# Reading a Nanobody Interface, One Substitution at a Time

The target is a DUF4435 domain-containing protein from Eubacteriales; the binder is a nanobody. Here are the two chains, numbered straight along each sequence rather than by an antibody scheme.

Target: MDSIRENRTKEDVVDEVRMMFSADIKGKLSIVLVEGSDDIRFMKIVMEENVACIESPYGKHGLEDLMNTDDPVIQRKEVIAVRDKDYMDLTQLPDRFFVYDGCCLETMILKDLEISESFHRENYKGTATKESYILGAMSQLAPYSILRRINEQENGEIAFQKCKFGHLIDGETLKIEDLFDKVGQADKLQTCVEEAKSIVEENELWNITNGHDLCTYLGTVSNLGKNRLGEEGVRNILFGMYRKNDFKKTKLYDTLLQYQTRNGLKFVSE

Starting binder: QVQLVESGGGLVQAEGSLRLSCLVSGDVSNIIYMGWYRQAPGKQREFVARINMYGGTKYADSVRGRFTISKDNSKKTLYLQMGSLQPEDTAVYYCRLLDPGDYWGQGTQVTVSS

Predicted starting complex, target first:
């Protein structure tokens, strides 16, 4: 895996990719461009050794801009992007872009029953069962997930990354009104609650629930009496559990396998 | 600590109606969803109807249009209004609560005679 560099430009990443292919004497290099450092950690678990994973500048907007660069080195079939789905219509997914199952990386991992049940057994301190605790978390977050979707669709400026809401979880109950107040969006609560009525299938919740929010909820409820977990602590536990064989069960794996087979490439093991 | 008590079951003639109730007691902080399931003799428990914490409902195909789920948050009670009952609806009906705990009631027998 290549180094992560702050304040890198698109051109810096293009130059890095060019240098890597120039050094690839055996012609076996494949490259995965990703949004952030957590994605790089994940790719080290699931990708083959010939795959270099490189963080794009400026998050997902930078990733899209990078992949659209009019440079032959970026336009190679050996260069792909893996990103969060977020709230995107998958029929609009550009060529050589791939998405995690569900809303994002963390939801893909937790959707695996063995992983989610192991996390529950080892860490979860609430009363919800191993079969229902994530459904409970996602259900309570649903209005906030809708707010995130609306904000993204309207190019809003709500600072979700600045909102630490763990203290608004009492036992296993999220104080959703206080959360909306905290982000200055109390006037949108009723609209988001009304829209949440239409979310009657569990899979819809997996597709809209932000991974940072889910991890914040789970960390807050987990180990409250002995060891407190933050969002990052939950993510560390999940990455510690996840294996290549778990990845083979995902839709992302299937799509990568199809792409590599069609193009004679190597990203993932069969 | 959380208890679910079903009532309203009984014997009814085909095409008749019954209303089931499920009273929730104990320390319930936030009801995520509630639902009804049923189990006929020798069969697996099956989903009947569900209401999420925001009021959205889902029904099994076999009961859509005949059954109506509702809740009264102030009374902590879940209801199932069953109309146009058929012998195939004969089962023990169970109330389920997710708060984030997962709780089941003892069940109430519904018998539909032809």
């Amino acid at each position: 895996m290549d180094s992560i560099r702050e304040n890198r430009t698109k051109e810096d990443v293009v130059d890095e990719v060019r240098m890597m292919f120039s050094a690839d004497i055996k012609g076996k290099l494949s490259i995965v461009l990703v949004e952030g450092s957590d994605d790089i950690r994940f790719m080290k678990i699931v990708m083959e050794e010939n795959v270099a994973c490189i963080e794009s500048p400026y998050g997902k907007h930078g990733l899209e801009d990078l992949m659209n660069t009019d440079d032959p080195v970026i336009q190679r079939k050996e260069v792909i992007a893996v990103r969060d789905k977020d709230y995107m219509d998958l029929t609009q997914l550009p060529d050589r872009f791939f998405v995690y199952d569900g809303c994002c990386l963390e939801t893909m991992i937790l959707k695996d029953l063995e992983i989610s049940e192991s996390f529950h057994r080892e860490n979860y301190k609430g009363t919800a069962t191993k079969e229902s605790y994530i459904l409970g978390a996602m259900s309570q977050l649903a209005p906030y997930s809708i707010l995130r979707r609306i904000n993204e669709q309207e190019n809003g400026e709500i600072a979700f990354q600045k909102c630490k809401f763990g203290h608004l979880i009492d036992g296993e109950t999220l104080k959703i009104e206080d959360l909306f107040d905290k982000v200055g969006q109390a006037d949108k609560l009723q609209t988001c609650v009304e829209e949440a009525k239409s979310i009657v299938e569990e899979n819809e919740l997996w597709n809209i629930t932000n991974g940072h929010d889910l991890c914040t909820y789970l960390g807050t409820v987990s180990n409250l009496g002995k060891n407190r977990l933050g969002e990052e602590g939950v993510r560390n536990i999940l990455f510690g559990m996840y294996r290549k064989n778990d990845f083979k069960k995902t839709k992302l794996y299937d799509t990568l396998l199809q792409y590599q087979t069609r193009n004679g490439l190597k990203f993932v093991s069969e | 600590q959380v208890q679910l008590v079903e009532s309203g079951g009984g014997l009814v003639q085909a095409e008749g109606s019954l209303r089931l109730s499920c009273l929730v007691s104990g320390d319930v902080s936030n009801i995520i969803y509630m639902g009804w399931y049923r189990q006929a003799p020798g069969k697996q428990r099956e989903f009947v109807a569900r209401i999420n914490m925001y009021g959205g409902t889902k029904y099994a195909d076999s009961v859509r249009g005949r059954f109506t789920i509702s809740k009264d948050n102030s009374k902590k009670t879940l209801y199932l209004q069953m109309g146009s009952l058929q012998p195939e609806d004969t089962a023990v009906y169970y109330c389920r609560l997710l708060d984030p705990g997962d709780y089941w009631g003892q069940g109430t027998q519904v018998t539909v005679s032809s």

## The site and the three loops

At the start, the binder's CDR2 does most of the work. Its R50 and N52 side chains hydrogen-bond to the target's backbone at V200 and I199. Its Y54 bonds to the backbone of S139 and Q140 and lies against P143, V193, A196 and K197, while K58 pairs with the acidic E201. CDR1 adds N30, I32 and Y33 around Q140, G136 and L135. CDR3 reaches S132 and L135 through L98, E172 through P100, and T129 through D102.

Structures and outcomes here are all computed: a model's score for the predicted interface settles each verdict, and no assay has been run. Each trial changes the reference, meaning the best design so far, and a variant predicted to be better becomes the new reference. Try to guess each answer before reading it.

## CDR2 beside the target's acidic loop

Q: Trial 1 makes one substitution, K to R at position 58, late in CDR2. K58 lies against the target's E201 and forms a salt bridge with it. Is the effect on interface affinity enhancing, neutral or detrimental?

A: Neutral, by prediction, so the reference stays as it was. R58 keeps the salt bridge and also touches V200. Both side chains are long and positively charged, which probably explains why the swap matters so little.

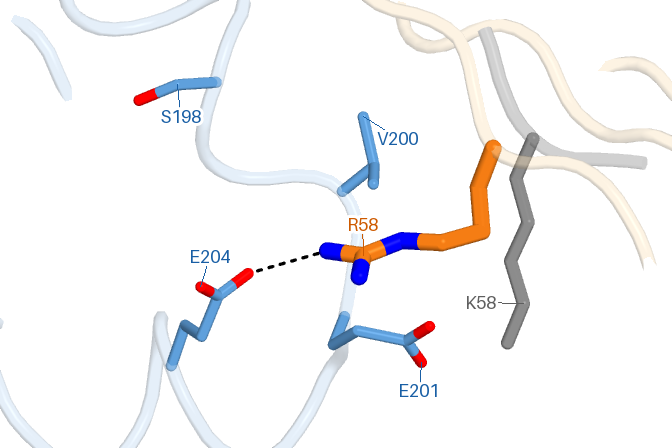
K to R at position 58, with the old side chain in gray, the new one in orange and target residues S198, V200, E201 and E204 in blue. Dashes in these pictures mark polar contacts in a single prediction; the description keeps to bonds found in a majority of the models.

Q: Trial 2 pairs R to Q at position 50 with G to R at position 56, both in CDR2. R50 hydrogen-bonds to the backbone of the target's V200; G56 only grazes K197 and V200. What is the expected binding outcome relative to the reference?

A: Likely much impaired, so neither substitution is kept. The model no longer places the binder with confidence, leaving no new contacts to read. One possible reason is that R56 brings bulk and positive charge close to K197, but the pair cannot be separated here.

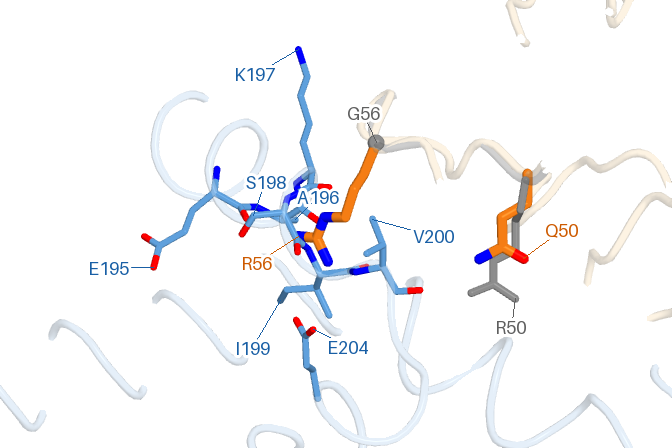
G to R at position 56 and R to Q at position 50, laid onto the earlier design's pose near target residues K197, I199 and V200.

## The middle of CDR2 and the tip of CDR3

Q: Trial 3 joins M to R at position 53, in CDR2, with P to N at position 100, in CDR3. M53 rests on the target's Q140, and P100 on E172. What does the pair do to the interaction?

A: It is predicted to tighten it by a large margin, and the new reference carries R53 and N100. R53 now rests on S139. N100 hydrogen-bonds to T127, touches A128, and makes backbone hydrogen bonds to T129 and S132. Asparagine's polar side chain probably suits this polar loop better than proline's ring, though R53 may share the credit.

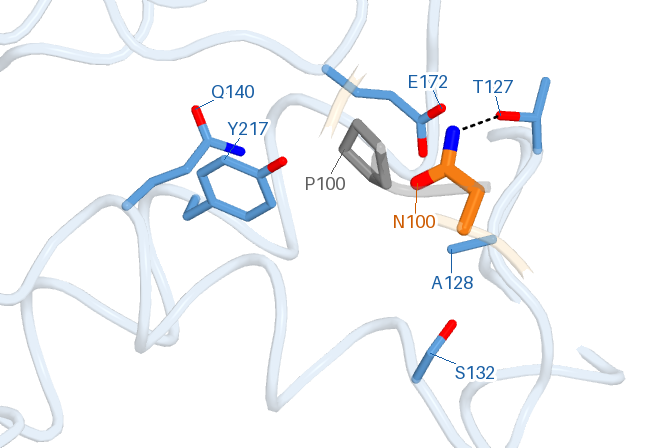
P to N at position 100, with target residues T127, A128, S132 and E172 among those drawn.

Q: Trial 4 changes D to S at position 99, next door in CDR3. D99 meets the target through its backbone, which hydrogen-bonds to S132. Would you expect this to loosen the binder's hold?

A: No, the hold is predicted to tighten, and S99 joins the reference. The backbone bond to S132 survives. Elsewhere Y33 now lies against E202, while N100 loses its packing on T127. These contacts hardly explain the gain; removing a negative charge from a binder that faces several target acids may help.

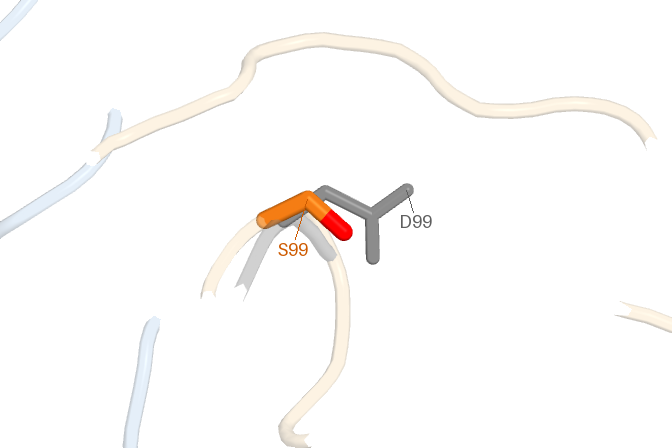
D to S at position 99, where no target residue is close enough to be drawn.

## CDR2 and CDR1 around E201 and E202

Q: Trial 5 returns to position 58 with K to L. In the current reference, K58 touches the target's V200 and E201 and holds a salt bridge to E201. Beneficial, detrimental or neutral?

A: Neutral, as modelled, and K58 remains. L58 still lies against V200 and E201 but gives up the salt bridge. Since the R58 variant also came out even, this spot seems tolerant; leucine's greasy contact with V200 may offset the lost charge.

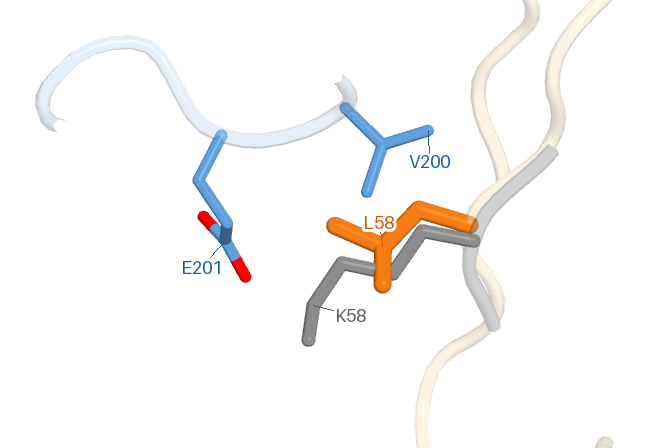
K to L at position 58, beside target residues V200 and E201.

Q: Trial 6 combines Y to S at position 33 in CDR1 with R to K at position 50 and Y to F at position 54 in CDR2. Y33 hydrogen-bonds to the target's E202 and rests on it. R50 bonds to the backbone of V200 and pairs with E201. Y54 bonds to the backbone of S139 and covers P143, A196 and K197. Does the set tend to improve or spoil binding?

A: It tends to improve it, according to the prediction, and all three enter the reference. S33 keeps the bond to E202. K50 loses the backbone bond but pairs with both E201 and E202, and F54 trades its bond to S139 for contact with A142. L98 also reaches E202. The less polar ring may suit the alanines and proline beneath it, but no single substitution can claim the gain.

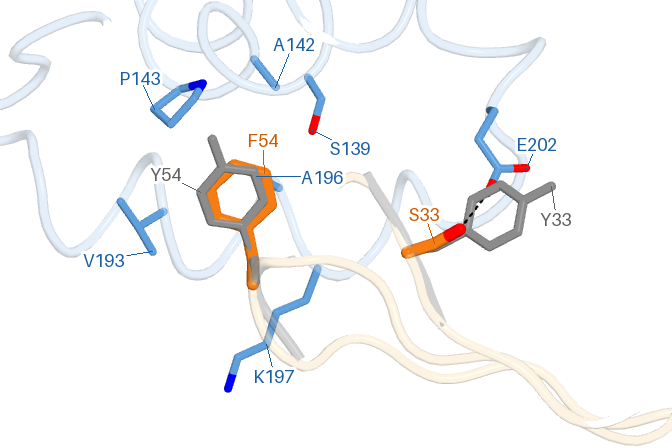
Y to F at position 54 and Y to S at position 33, with target residues A142, P143, A196, K197 and E202 among those drawn.

Q: Trial 7 tests R to K at position 53, in CDR2. R53 lies across the target's S139 and Q140. Is this enhancing, neutral or detrimental for affinity?

A: Neutral, the model predicts, so R53 stays. K53 keeps S139 and lets go of Q140. Here too, one long, positively charged side chain replaces another, which is probably why little changes.

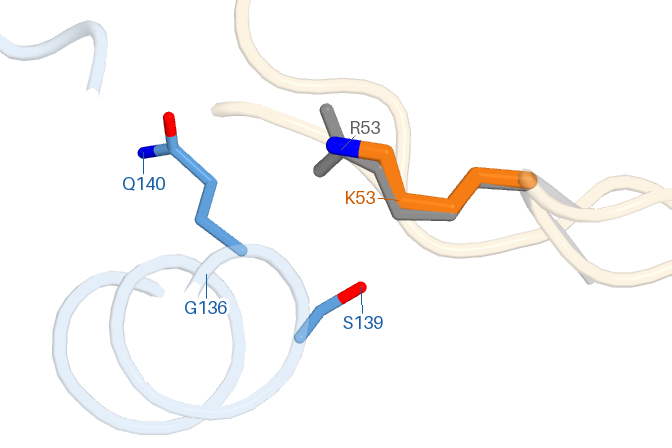
R to K at position 53, with target residues G136, S139 and Q140.

## Position 50, position 52 and the CDR3 contacts

Q: Trial 8 pairs K to R at position 50 with N to L at position 100. K50 touches the target's V200 and bridges to E201 and E202. N100 rests on A128 and shares a backbone-to-backbone hydrogen bond with T129. How should binding compare with the reference?

A: Likely far weaker than the reference, which is kept. R50 holds only the salt bridge to E201. L100 keeps its earlier contacts and adds a backbone bond to S132, yet N30 loses its bond to Q140 and S33 its bond to E202. The visible losses lie mostly away from position 100, hinting at position 50, but the two changes came together.

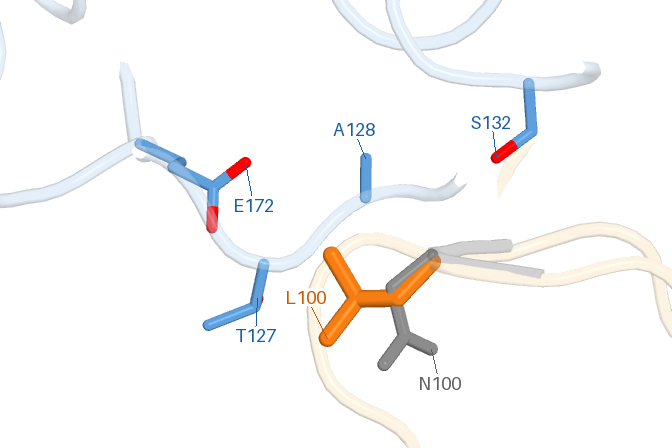
N to L at position 100, with target residues T127, A128, S132 and E172.

Q: Trial 9 makes a single change, N to A at position 52, in CDR2. The N52 side chain hydrogen-bonds to the target's backbone at A196, K197 and I199, and also touches V200. What happens to the interaction?

A: It loosens greatly, by prediction, and N52 is retained. A52 merely brushes I199 and V200, and F54 loses A142 and K197. Alanine has no polar side chain to replace those hydrogen bonds, which is the likely reason.

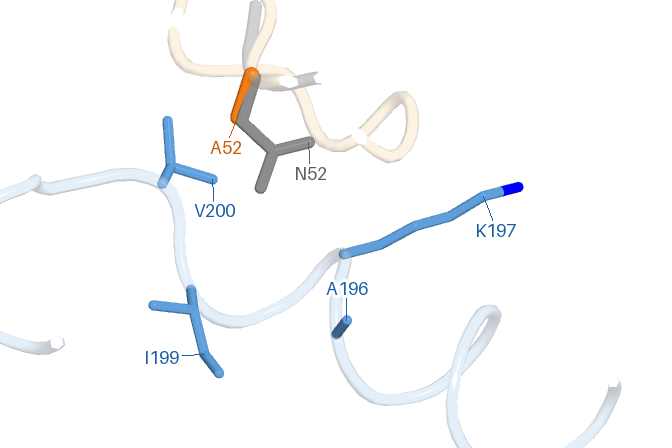
N to A at position 52, with target residues A196, K197, I199 and V200.

Q: Trial 10 brings three substitutions: S to A at position 29 in CDR1, and L to I at position 98 and S to H at position 99 in CDR3. S29 lightly touches the target's T127, L98 rests on E202, and S99 makes slight contact with S132. Would you expect a looser hold?

A: Yes, the hold is predicted to loosen, and the reference is unchanged. A29 and I98 have no lasting contact with the target, while H99 still grazes S132. Isoleucine's different shape may cost the contact with E202, though the trio leaves the cause open.

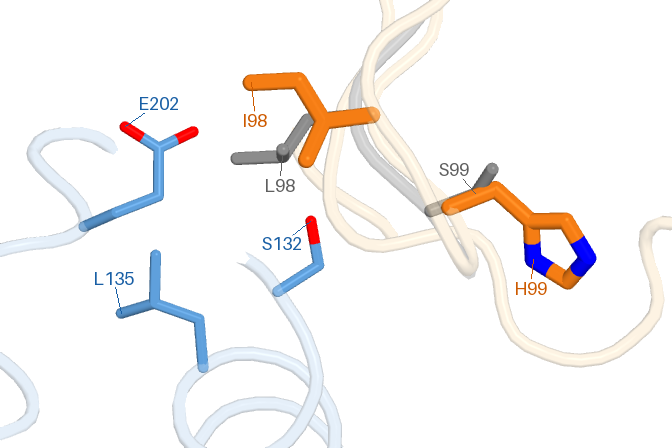
L to I at position 98 and S to H at position 99, with target residues S132, L135 and E202.

## The CDR2 turn and its neighbors

Q: Trial 11 places G to H at position 56 beside T to K at position 57, in CDR2. G56 skims the target's K197 and V200, and T57 skims V200. Beneficial, detrimental or neutral?

A: Strongly detrimental, in the model's estimate, and both original residues stay. The predicted pose is too uncertain to supply contacts. Larger side chains may not fit where glycine and threonine pass so close, but neither was tested alone.

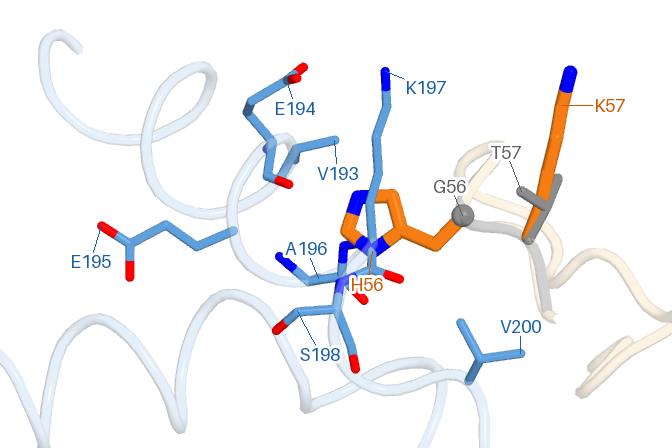
G to H at position 56 and T to K at position 57, laid onto the earlier design's pose near target residues A196, K197 and V200.

Q: Trial 12 combines K to N at position 50 and G to S at position 55, in CDR2, with N to H at position 100 in CDR3. K50 pairs with the target's E201 and E202 and touches V200, G55 grazes K197, and N100 holds A128 and T129. Does this tend to improve or spoil binding?

A: It tends to spoil it badly, by prediction, so the reference stands. N50 only skims V200, and both salt bridges are gone. S55 behaves like G55, and H100 keeps its contacts with one more backbone bond to T129. S33 and L98 both let go of E202. The missing positive charge at position 50 is a plausible cause, not an isolated one.

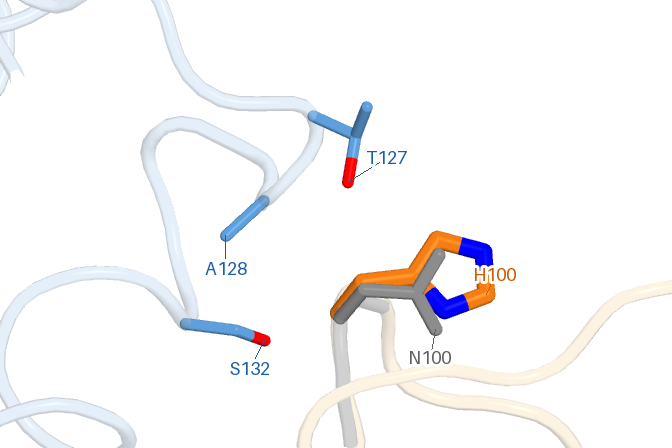
N to H at position 100, with target residues T127, A128 and S132.

Q: Trial 13 pairs T to I at position 57 with K to E at position 58. T57 lightly meets the target's V200, while K58 touches V200 and E201 and bridges to E201. Enhancing, neutral or detrimental?

A: Detrimental, and heavily so in the prediction; neither is adopted. I57 still grazes V200. E58 rests on V200 but puts a negative charge near E201, and the bonds from S33 to E202 and K50 to E201 disappear. Because L58 came out even, repulsion looks likelier than the mere loss of a salt bridge, though I57 could contribute.

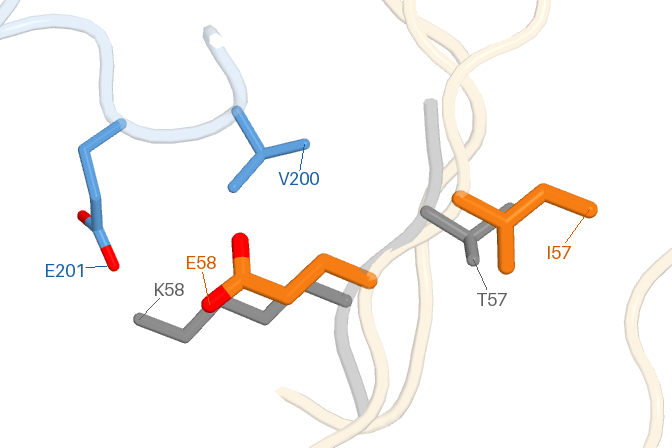
K to E at position 58 and T to I at position 57, with target residues V200 and E201.

## Across CDR2, CDR3 and CDR1

Q: Trial 14 joins R to W at position 53 in CDR2 with N to L at position 100 and G to D at position 101 in CDR3. R53 covers the target's S139 and Q140, N100 holds A128 and T129, and G101 skims T129 and S132. What outcome is expected relative to the reference?

A: Likely severely impaired, and the reference holds. The model settles on no dependable pose, so no contacts can explain the drop. Added bulk at 53 and 101 is one possible reason, but the three substitutions cannot be told apart.

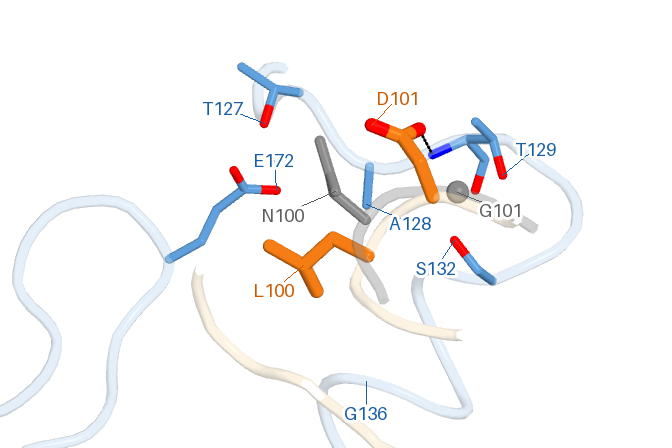
N to L at position 100 and G to D at position 101, with target residues A128, T129 and S132 among those drawn.

Q: Trial 15 sets R to K at position 53 alongside G to Q at position 56, both in CDR2. R53 rests on the target's S139 and Q140, and G56 passes close to K197 and V200. What does the pair do to the interaction?

A: It is predicted to loosen it severely, and neither change is kept. Again the binder's placement is unreliable. K53 alone came out even, so suspicion falls on Q56, whose larger side chain may not fit beside the target.

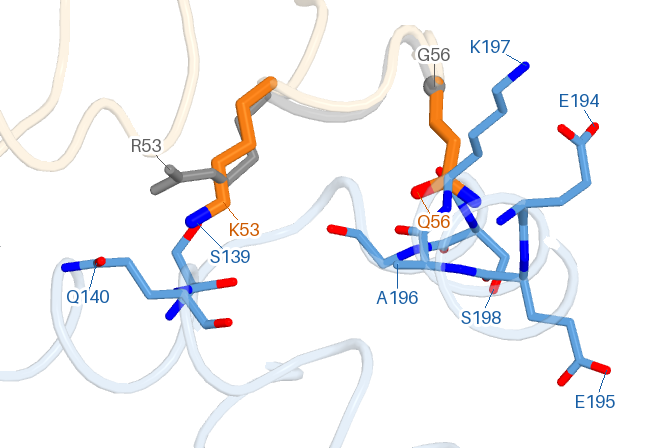
R to K at position 53 and G to Q at position 56, laid onto the earlier design's pose near target residues S139, Q140 and K197.

Q: Trial 16 combines S to Y at position 33, in CDR1, with N to E at position 52, in CDR2. S33 hydrogen-bonds to the target's E202, and N52 bonds to the backbone of A196, K197 and I199. Would you expect the hold to loosen?

A: Yes, greatly, according to the model, and the reference survives. No confident arrangement emerges. A negative charge at 52, near E201 and E202, is a likely problem, and A52 also did poorly; the share due to Y33 is unknown.

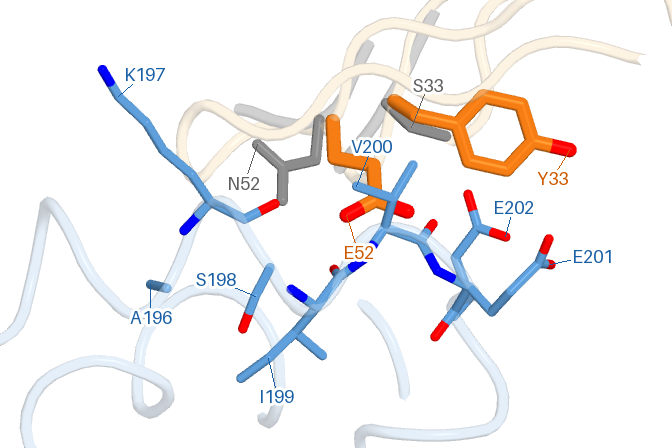
N to E at position 52 and S to Y at position 33, laid onto the earlier design's pose near target residues K197, I199, V200 and E202.

## The whole interface

The best design overall is the reference set in trial 6. It carries S33, K50, R53, F54, S99 and N100, and is predicted to be far better than the start.

Final binder: QVQLVESGGGLVQAEGSLRLSCLVSGDVSNIISMGWYRQAPGKQREFVAKINRFGGTKYADSVRGRFTISKDNSKKTLYLQMGSLQPEDTAVYYCRLLSNGDYWGQGTQVTVSS

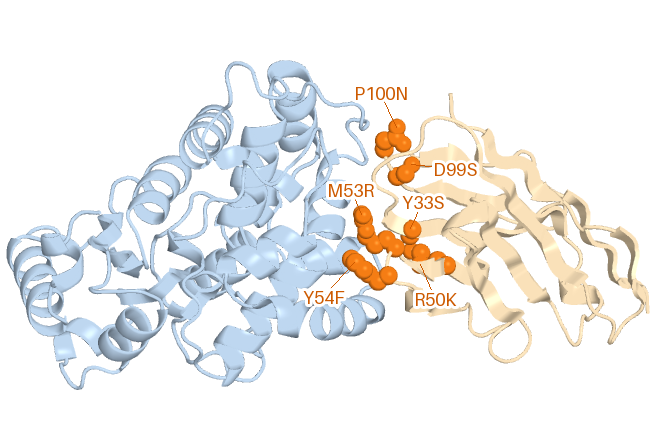
The whole final complex, with the target in pale blue, the binder in pale orange and the side chains that differ from the start as orange spheres.

## What this target wants from a binder

The predictions favor a CDR2 that reads the target's backbone and answers its acids. Position 52 wants asparagine, whose side chain bonds to the backbone at A196, K197 and I199; alanine alone costs a great deal. Position 50 favors a positive charge facing E201 and E202. Lysine serves the final design, and arginine worked in earlier references but not when paired with L100.

Position 58 is forgiving: lysine, arginine and leucine score alike, while glutamate appears only in a failing pair. Position 53 accepts arginine or lysine. Position 54 carries an aromatic ring against A142, P143, A196 and K197, although phenylalanine's advantage over tyrosine was never isolated. Position 56 is best left as glycine, since every larger residue tried there came with a collapse, always in company.

In CDR1, a small polar serine at 33 can bond to E202. In CDR3, leucine at 98 rests on E202, serine at 99 beats aspartate, and asparagine at 100 meets A128 and T129. Leucine and histidine at 100 kept those contacts where a pose could be read, so their failures may belong to their partners.

Above all, the predictions advise against adding negative charge near E201 and E202, or bulk where glycine passes close to the target.